# Minibinder design against chloramphenicol acetyltransferase

Target, bacterial chloramphenicol acetyltransferase: MYGPDPQNKHPMEGFPQICFIKNTVSNPNIIIGDYTYYDDPEDSENFERNVLYHFPFIGDRLIIGKFCAFARGVKFIMNGANHAMDGISTYPFSIFGNGWQRMASEEEPSHKGDTVIGNDVWIGYEAIIMPGVQVGDGAIIAAKAVVTNHVAPYTIVGGNPARLIRQRFEDEVVQALLTIAWWHWDIGKISRNLEKIAAADIEALKNCS

Starting minibinder: SRSEAQSQENAREFFQFQRDFEEALDELMEDARRRNGDGGYDQDEYIEFEEEYLDQYDELMRRLRRR

Predicted complex (target, then binder):
Amino acid sequence: MYGPDPQNKHPMEGFPQICFIKNTVSNPNIIIGDYTYYDDPEDSENFERNVLYHFPFIGDRLIIGKFCAFARGVKFIMNGANHAMDGISTYPFSIFGNGWQRMASEEEPSHKGDTVIGNDVWIGYEAIIMPGVQVGDGAIIAAKAVVTNHVAPYTIVGGNPARLIRQRFEDEVVQALLTIAWWHWDIGKISRNLEKIAAADIEALKNCS
Amino acid sequence: SRSEAQSQENAREFFQFQRDFEEALDELMEDARRRNGDGGYDQDEYIEFEEEYLDQYDELMRRLRRR
């Protein structure tokens, strides 16, 4: 009636490749909205392994909204991958100890901030999201894209580095969708209005109860 | 139960489409590497492939929705 239970790991009987990944994450710096899934025929339950260079001492967060669709092999590169670049050397002396810890105050890698994925985002096969990137609601990240810059809502980007392919809807429609924000409705309202959410008719979506 | 059977078949077709796309894209990337060396793929060829995939995805979803 109201769709799958968002607290289950595997919402589809007979399809273990689909995992509601909110229910598999133990790292408190990875925050994922309900109904966001990861599709991996080989290992859908260990999405956290795809979040790379994510160290507690840096403390950056990966924040992912509701109703996202993540294809197999999607990766997030967090700020632990950054090296200090403003000195002559980029070697991270301070991490090796044996007296070199004293360099920690001199080695300040760039910190690009938290990585934020909006709601209703589709991230394609083996796409890579670089540190600190913000992906707007309803965006599509094409397969194998390397996303190095922020992605506007309801746009499609692709390539390495990723660039705009096209906007999904006219600006007026995008603004209406962001205002409606159907992913925040209670599940009863969502379930009653699934056909309107799935359709291309913004006027129908405005008339939901 | 028949609508559940149709839903299961639709899901199988959806996931098979995704697997087929993954294989096709991997082949495209490998073919590009063979033609262009380790420099990789032509961005324009990649974008055209991705746009074609998105069109096929839209058509698949329209067909599955009607079923």

All structures and outcomes described here are computed predictions, plausible but not verified by measurement.

## 1. E50R and E51A

E50R and E51A, in the binder's second helix, are predicted to be severely damaging. Originally, E50 rests against target A142, while E51 touches target I165 and forms a salt bridge with target R166. The variant has no reliable modelled placement, so its contacts are unknown. Removing the bridge while adding positive charge near a target arginine is a plausible cause. The starting design remains the incumbent.

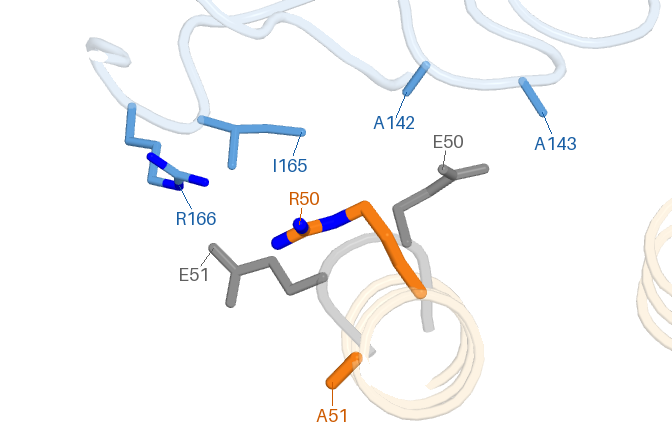
E50R and E51A beside target A142, A143, I165 and R166, with old side chains gray, new ones orange and target residues blue. These views use one predicted model apiece and draw its polar contacts as dashes; the text counts only contacts that most of the models share.

## 2. R12K and Y53D

The variant with R12K and Y53D scores far below the incumbent and is dropped. Binder R12, in helix 1, lies against target F15, and binder Y53, in helix 2, against target W122. Neither replacement can be placed with confidence. Since lysine keeps arginine's charge, the likelier culprit is exchanging an aromatic ring for a short acid beside tryptophan.

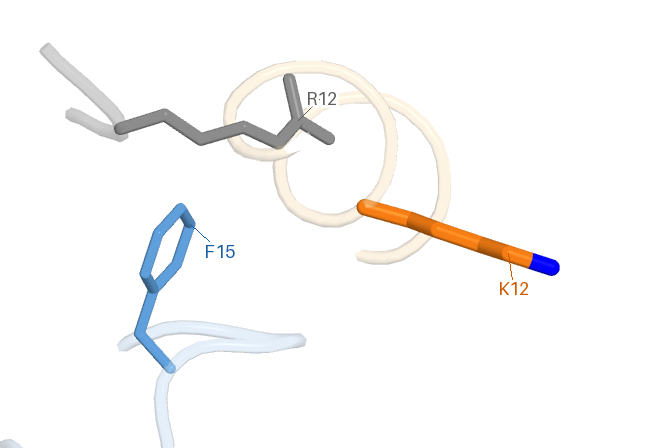
R12K near target F15, with the variant superimposed on the earlier design's pose.

## 3. Q43W and E50I

Q43W and E50I, both in helix 2, are computed to be favorable. Q43 only grazes the target around G159 and R163, whereas W43 settles against target G158 and R163. I50 keeps the contact with target A142, offering its methyl group a nonpolar partner. Either change could improve packing, and the gain comes despite binder E22 now lying near the like-charged target D39. Both mutations enter the incumbent.

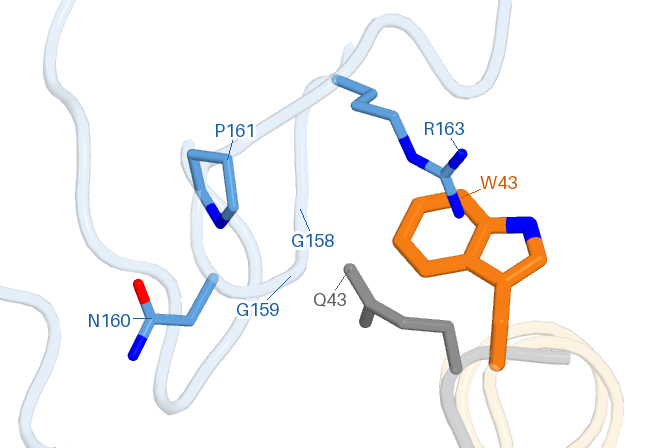
Q43W with target G158, G159, N160, P161 and R163.

## 4. S1G and Q56R

S1G and Q56R are predicted to make little difference. Position 1 is the binder's N-terminus and position 56 is in helix 2. Neither holds a lasting contact with the target before or after mutation, which fits the neutral result. The incumbent stays.

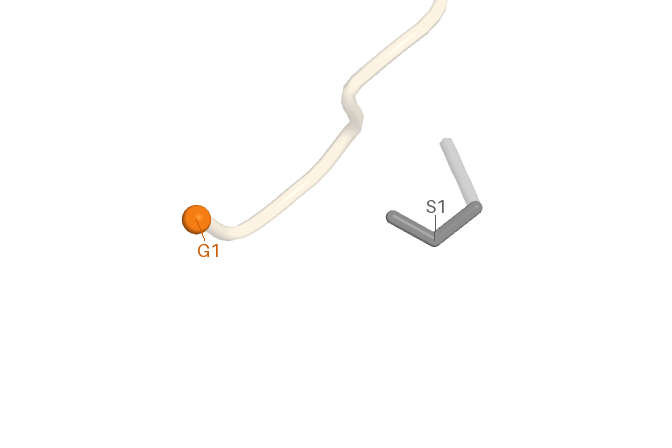
S1G, with the old binder superimposed on the new pose and no target residue near enough to draw.

## 5. Q8R and Y53F

Q8R with Y53F scores about level with the incumbent. In helix 1, R8 reproduces glutamine's hydrogen bond to the backbone of target E13 and its contact with target F15. Binder F53 still meets target W122, suggesting that the ring matters more than the tyrosine hydroxyl. Neither mutation is kept.

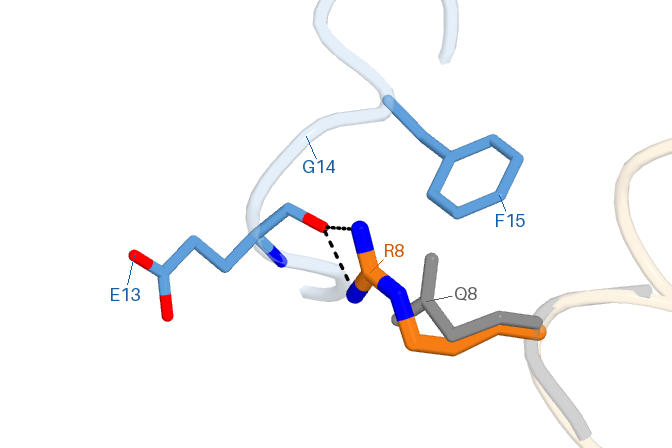
Q8R beside target E13, G14 and F15.

## 6. F21H and L25V

Together, F21H and L25V in helix 1 are predicted to stabilize the complex. F21 touches target A143 in the starting design but has no persistent contact in the incumbent, and H21 only brushes that alanine. V25 retains leucine's contacts with target A143 and K144 and adds target Y125, while binder D26 loses its salt bridge to K144.

Valine may fit this patch better, or histidine may suit a little-used position better than a hydrophobic phenyl ring. The two effects cannot be separated, and both mutations are carried forward.

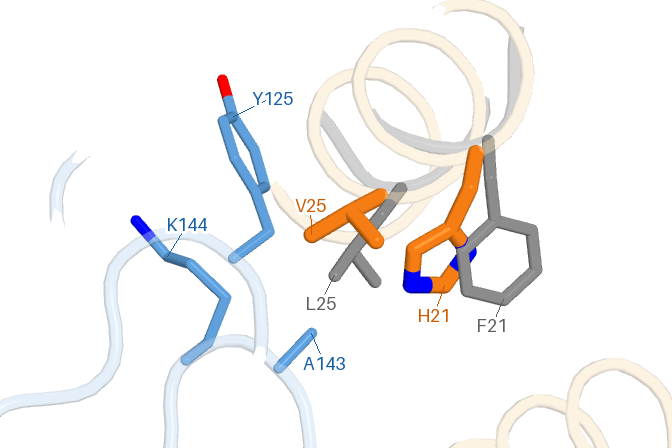
L25V and F21H with target Y125, A143 and K144.

## 7. Y53F and Y57H

Y53F and Y57H are predicted to be tolerated, without a gain. These binder positions lie one turn apart in helix 2, and both contact target W122 before and after. The tryptophan appears to accept several kinds of flat ring as neighbors. The incumbent keeps its tyrosines.

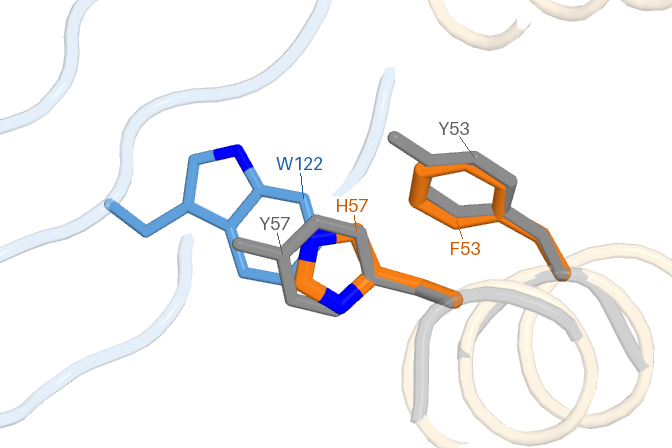
Y53F and Y57H around target W122.

## 8. Q8R and Y57H

Combining Q8R with Y57H is computed to be neutral. R8 holds the hydrogen bond to the target's E13 backbone but loses contact with target F15, and H57 stays against target W122. Target M12 now touches binder A11 instead of binder F15, a rearrangement with no apparent net cost. The variant is not adopted.

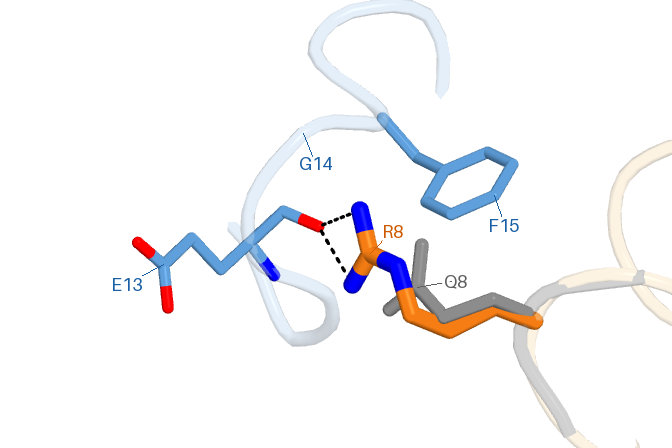
Q8R with target residues E13, G14 and F15.

## 9. Q8R and E48R

The Q8R and E48R variant scores much like the incumbent, which is retained. R8 preserves both the backbone hydrogen bond to target E13 and the packing against target F15. Target M12 again passes from binder F15 to binder A11. Position 48, in helix 2, does not engage the target with either side chain, which probably explains why its charge can be reversed.

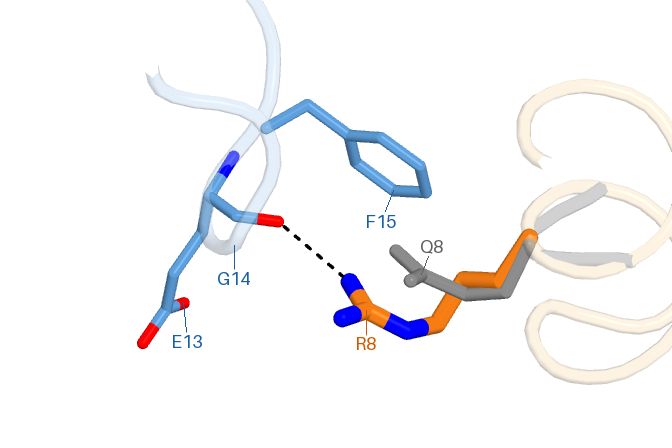
The Q8R site and target E13, G14 and F15.

## 10. E22Y and R65H

E22Y and R65H are computed to be unfavorable. E22, in helix 1, lies against target R72 and Y125 and forms a salt bridge with the arginine. Y22 touches both and reaches target A71, but cannot pair charges. Binder F15 also loses target Q17, while binder D26 regains its bridge to target K144.

R65, near the end of helix 2, gives up only a glancing contact with target A198, so the lost R72 bridge is the more likely cause. Both mutations are discarded.

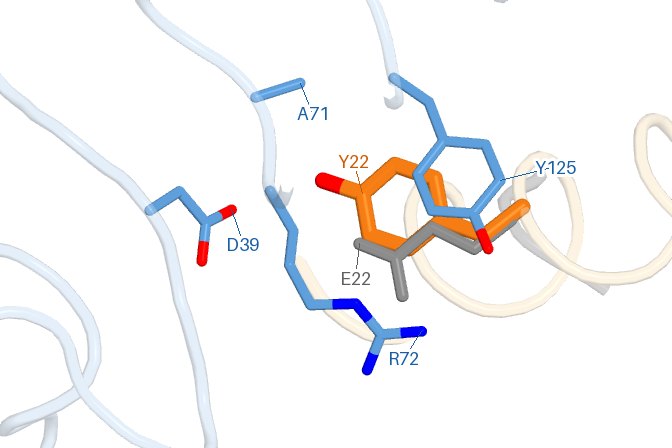
E22Y among target D39, A71, R72 and Y125.

## 11. W43F and R63E

W43F with R63E is predicted to leave the complex about as stable as before. Binder W43 covers target G158, R163 and I165 in the incumbent, and the smaller F43 covers G159 and R163, so either aromatic may serve. Position 63, late in helix 2, has no regular target partner in either form. Elsewhere, binder Q8 loses its hydrogen bond to target E13, and binder E22 no longer crowds target D39. The incumbent is unchanged.

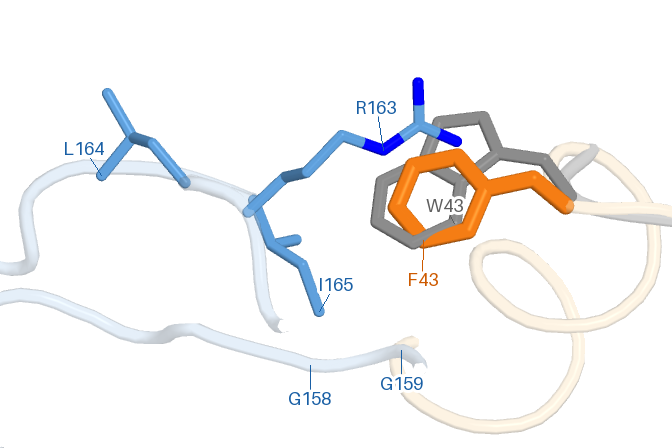
W43F with target G158, G159, R163, L164 and I165.

## 12. Q8Y and V25D

Q8Y and V25D are predicted to destabilize the complex. Y8 still touches target F15 but loses the hydrogen bond to the target's E13 backbone. D25 stays against target Y125 and K144 and lets go of A143, while binder D25 and D26 both gain salt bridges to K144.

The new bridges may not repay the cost of removing water from an acid at a packed position, although the missing hydrogen bond could also contribute. The variant is set aside.

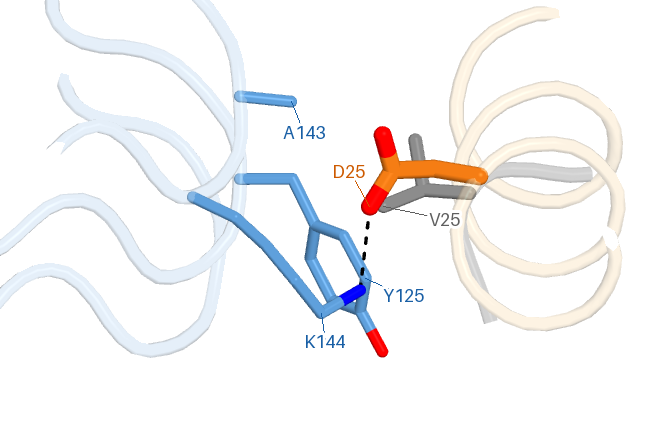
V25D beside target Y125, A143 and K144.

## 13. Y41Q and L54Q

With Y41Q and L54Q, the design scores below the incumbent. Y41, in the loop between the binder's helices, rests on target G159 and hydrogen-bonds to the backbone of target N160, whereas Q41 does neither. In helix 2, Q54 trades leucine's packing against target W122 and I156 for a hydrogen bond to target R166, and binder E51 stops packing against that arginine. The new polar bond apparently cannot make up for the combined losses. Neither mutation is kept.

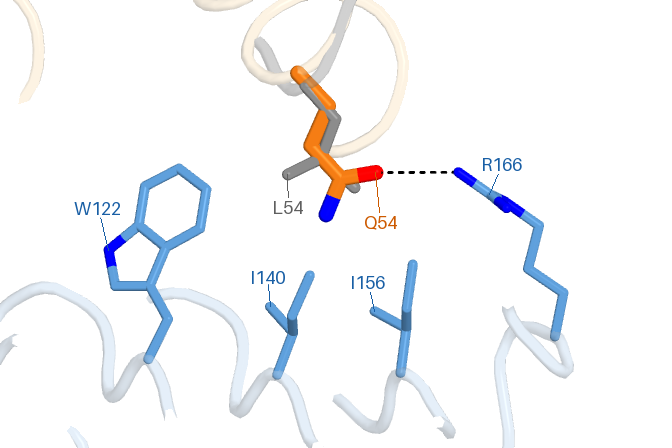
L54Q with target W122, I140, I156 and R166.

## 14. F15V and E22V

F15V and E22V, both in helix 1, are predicted to be damaging. Binder F15 spans target M12, F15, Q17, I18 and D39, but valine reaches only the target's F15. V22 keeps target Y125 and loses R72, including the salt bridge. Binder R19 also separates from target D39 and P41, and binder Q8 from target F15. The shorter side chains seem to loosen much of the helix, though their shares are unknown. The incumbent stands.

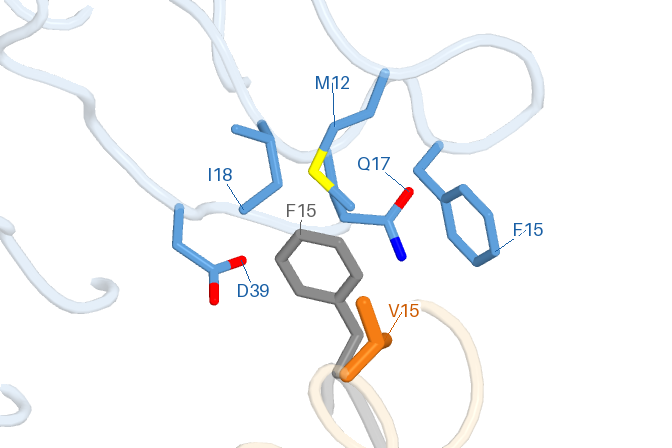
Binder F15V with target M12, F15, Q17, I18 and D39.

## 15. F14W and I47M

F14W and I47M are computed to have little net effect. In helix 1, W14 makes full contact with target Y37, which F14 only skims. In helix 2, M47 meets target I165 as isoleucine does, and binder I50 now reaches it too. Binder E22 also no longer sits close to target D39. These contacts look helpful and do not explain the lack of a gain. The mutations are not carried forward.

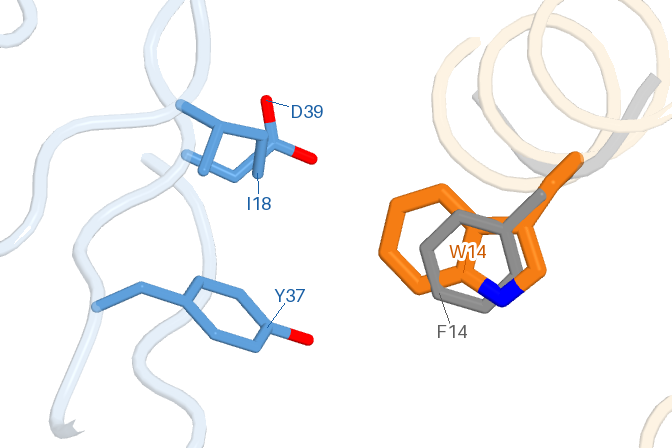
F14W near target I18, Y37 and D39.

## 16. E22R and E51L

The pair E22R and E51L is computed to be unfavorable. R22 touches target P41, R72 and Y125, but puts a positive charge where glutamate pairs with R72. L51 contacts target I165 in place of the salt bridge to target R166. Binder F15 and R19 both lose target D39, and R19 also loses P41. The target arginines probably prefer acidic partners, though neither mutation is tested alone. The incumbent is retained.

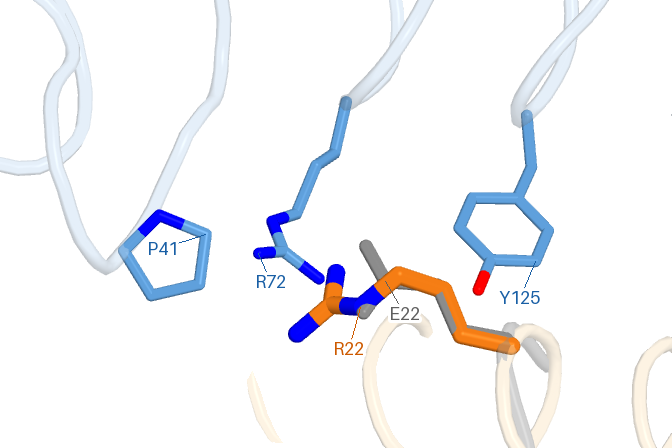
E22R beside target P41, R72 and Y125.

## Final design

The best design is variant 6, which carries F21H, L25V, Q43W and E50I. It scores far above the starting design, and its interface is predicted with confidence.

Final sequence: SRSEAQSQENAREFFQFQRDHEEAVDELMEDARRRNGDGGYDWDEYIEFIEEYLDQYDELMRRLRRR

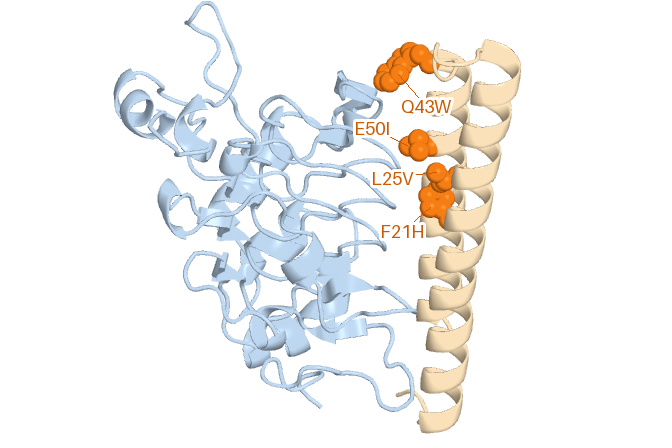
The final complex, with the target pale blue, the binder pale orange and side chains that differ from the start as orange spheres.

## What the target wants from a binder

Because the mutations come in pairs, preferences at single positions are inferences.

In helix 1, the predictions favor a large aromatic at binder position 15 for the patch around target M12, F15 and I18. They also favor glutamate at 22 for target R72 and a compact nonpolar residue at 25 for target Y125, A143 and K144, here accompanied by H21. Position 8 accepts glutamine or arginine as a hydrogen-bond donor to the target backbone.

In the binder's loop and helix 2, they favor tyrosine at 41, an aromatic at 43 against target R163, and nonpolar side chains at 47 and 50 for target I165 and A142. An acid at 51 complements target R166, while leucine at 54 and rings at 53 and 57 surround target W122. Binder R19, D26 and Y46 also make polar contacts, but are never varied.

The changes to avoid are those that remove the acids facing target R72 and R166, shrink binder F15 or Y41, or put charged or small polar side chains in place of the packing residues at 25, 50, 53 and 54. A new salt bridge or hydrogen bond does not ensure a predicted gain, particularly when existing packing is lost along with it.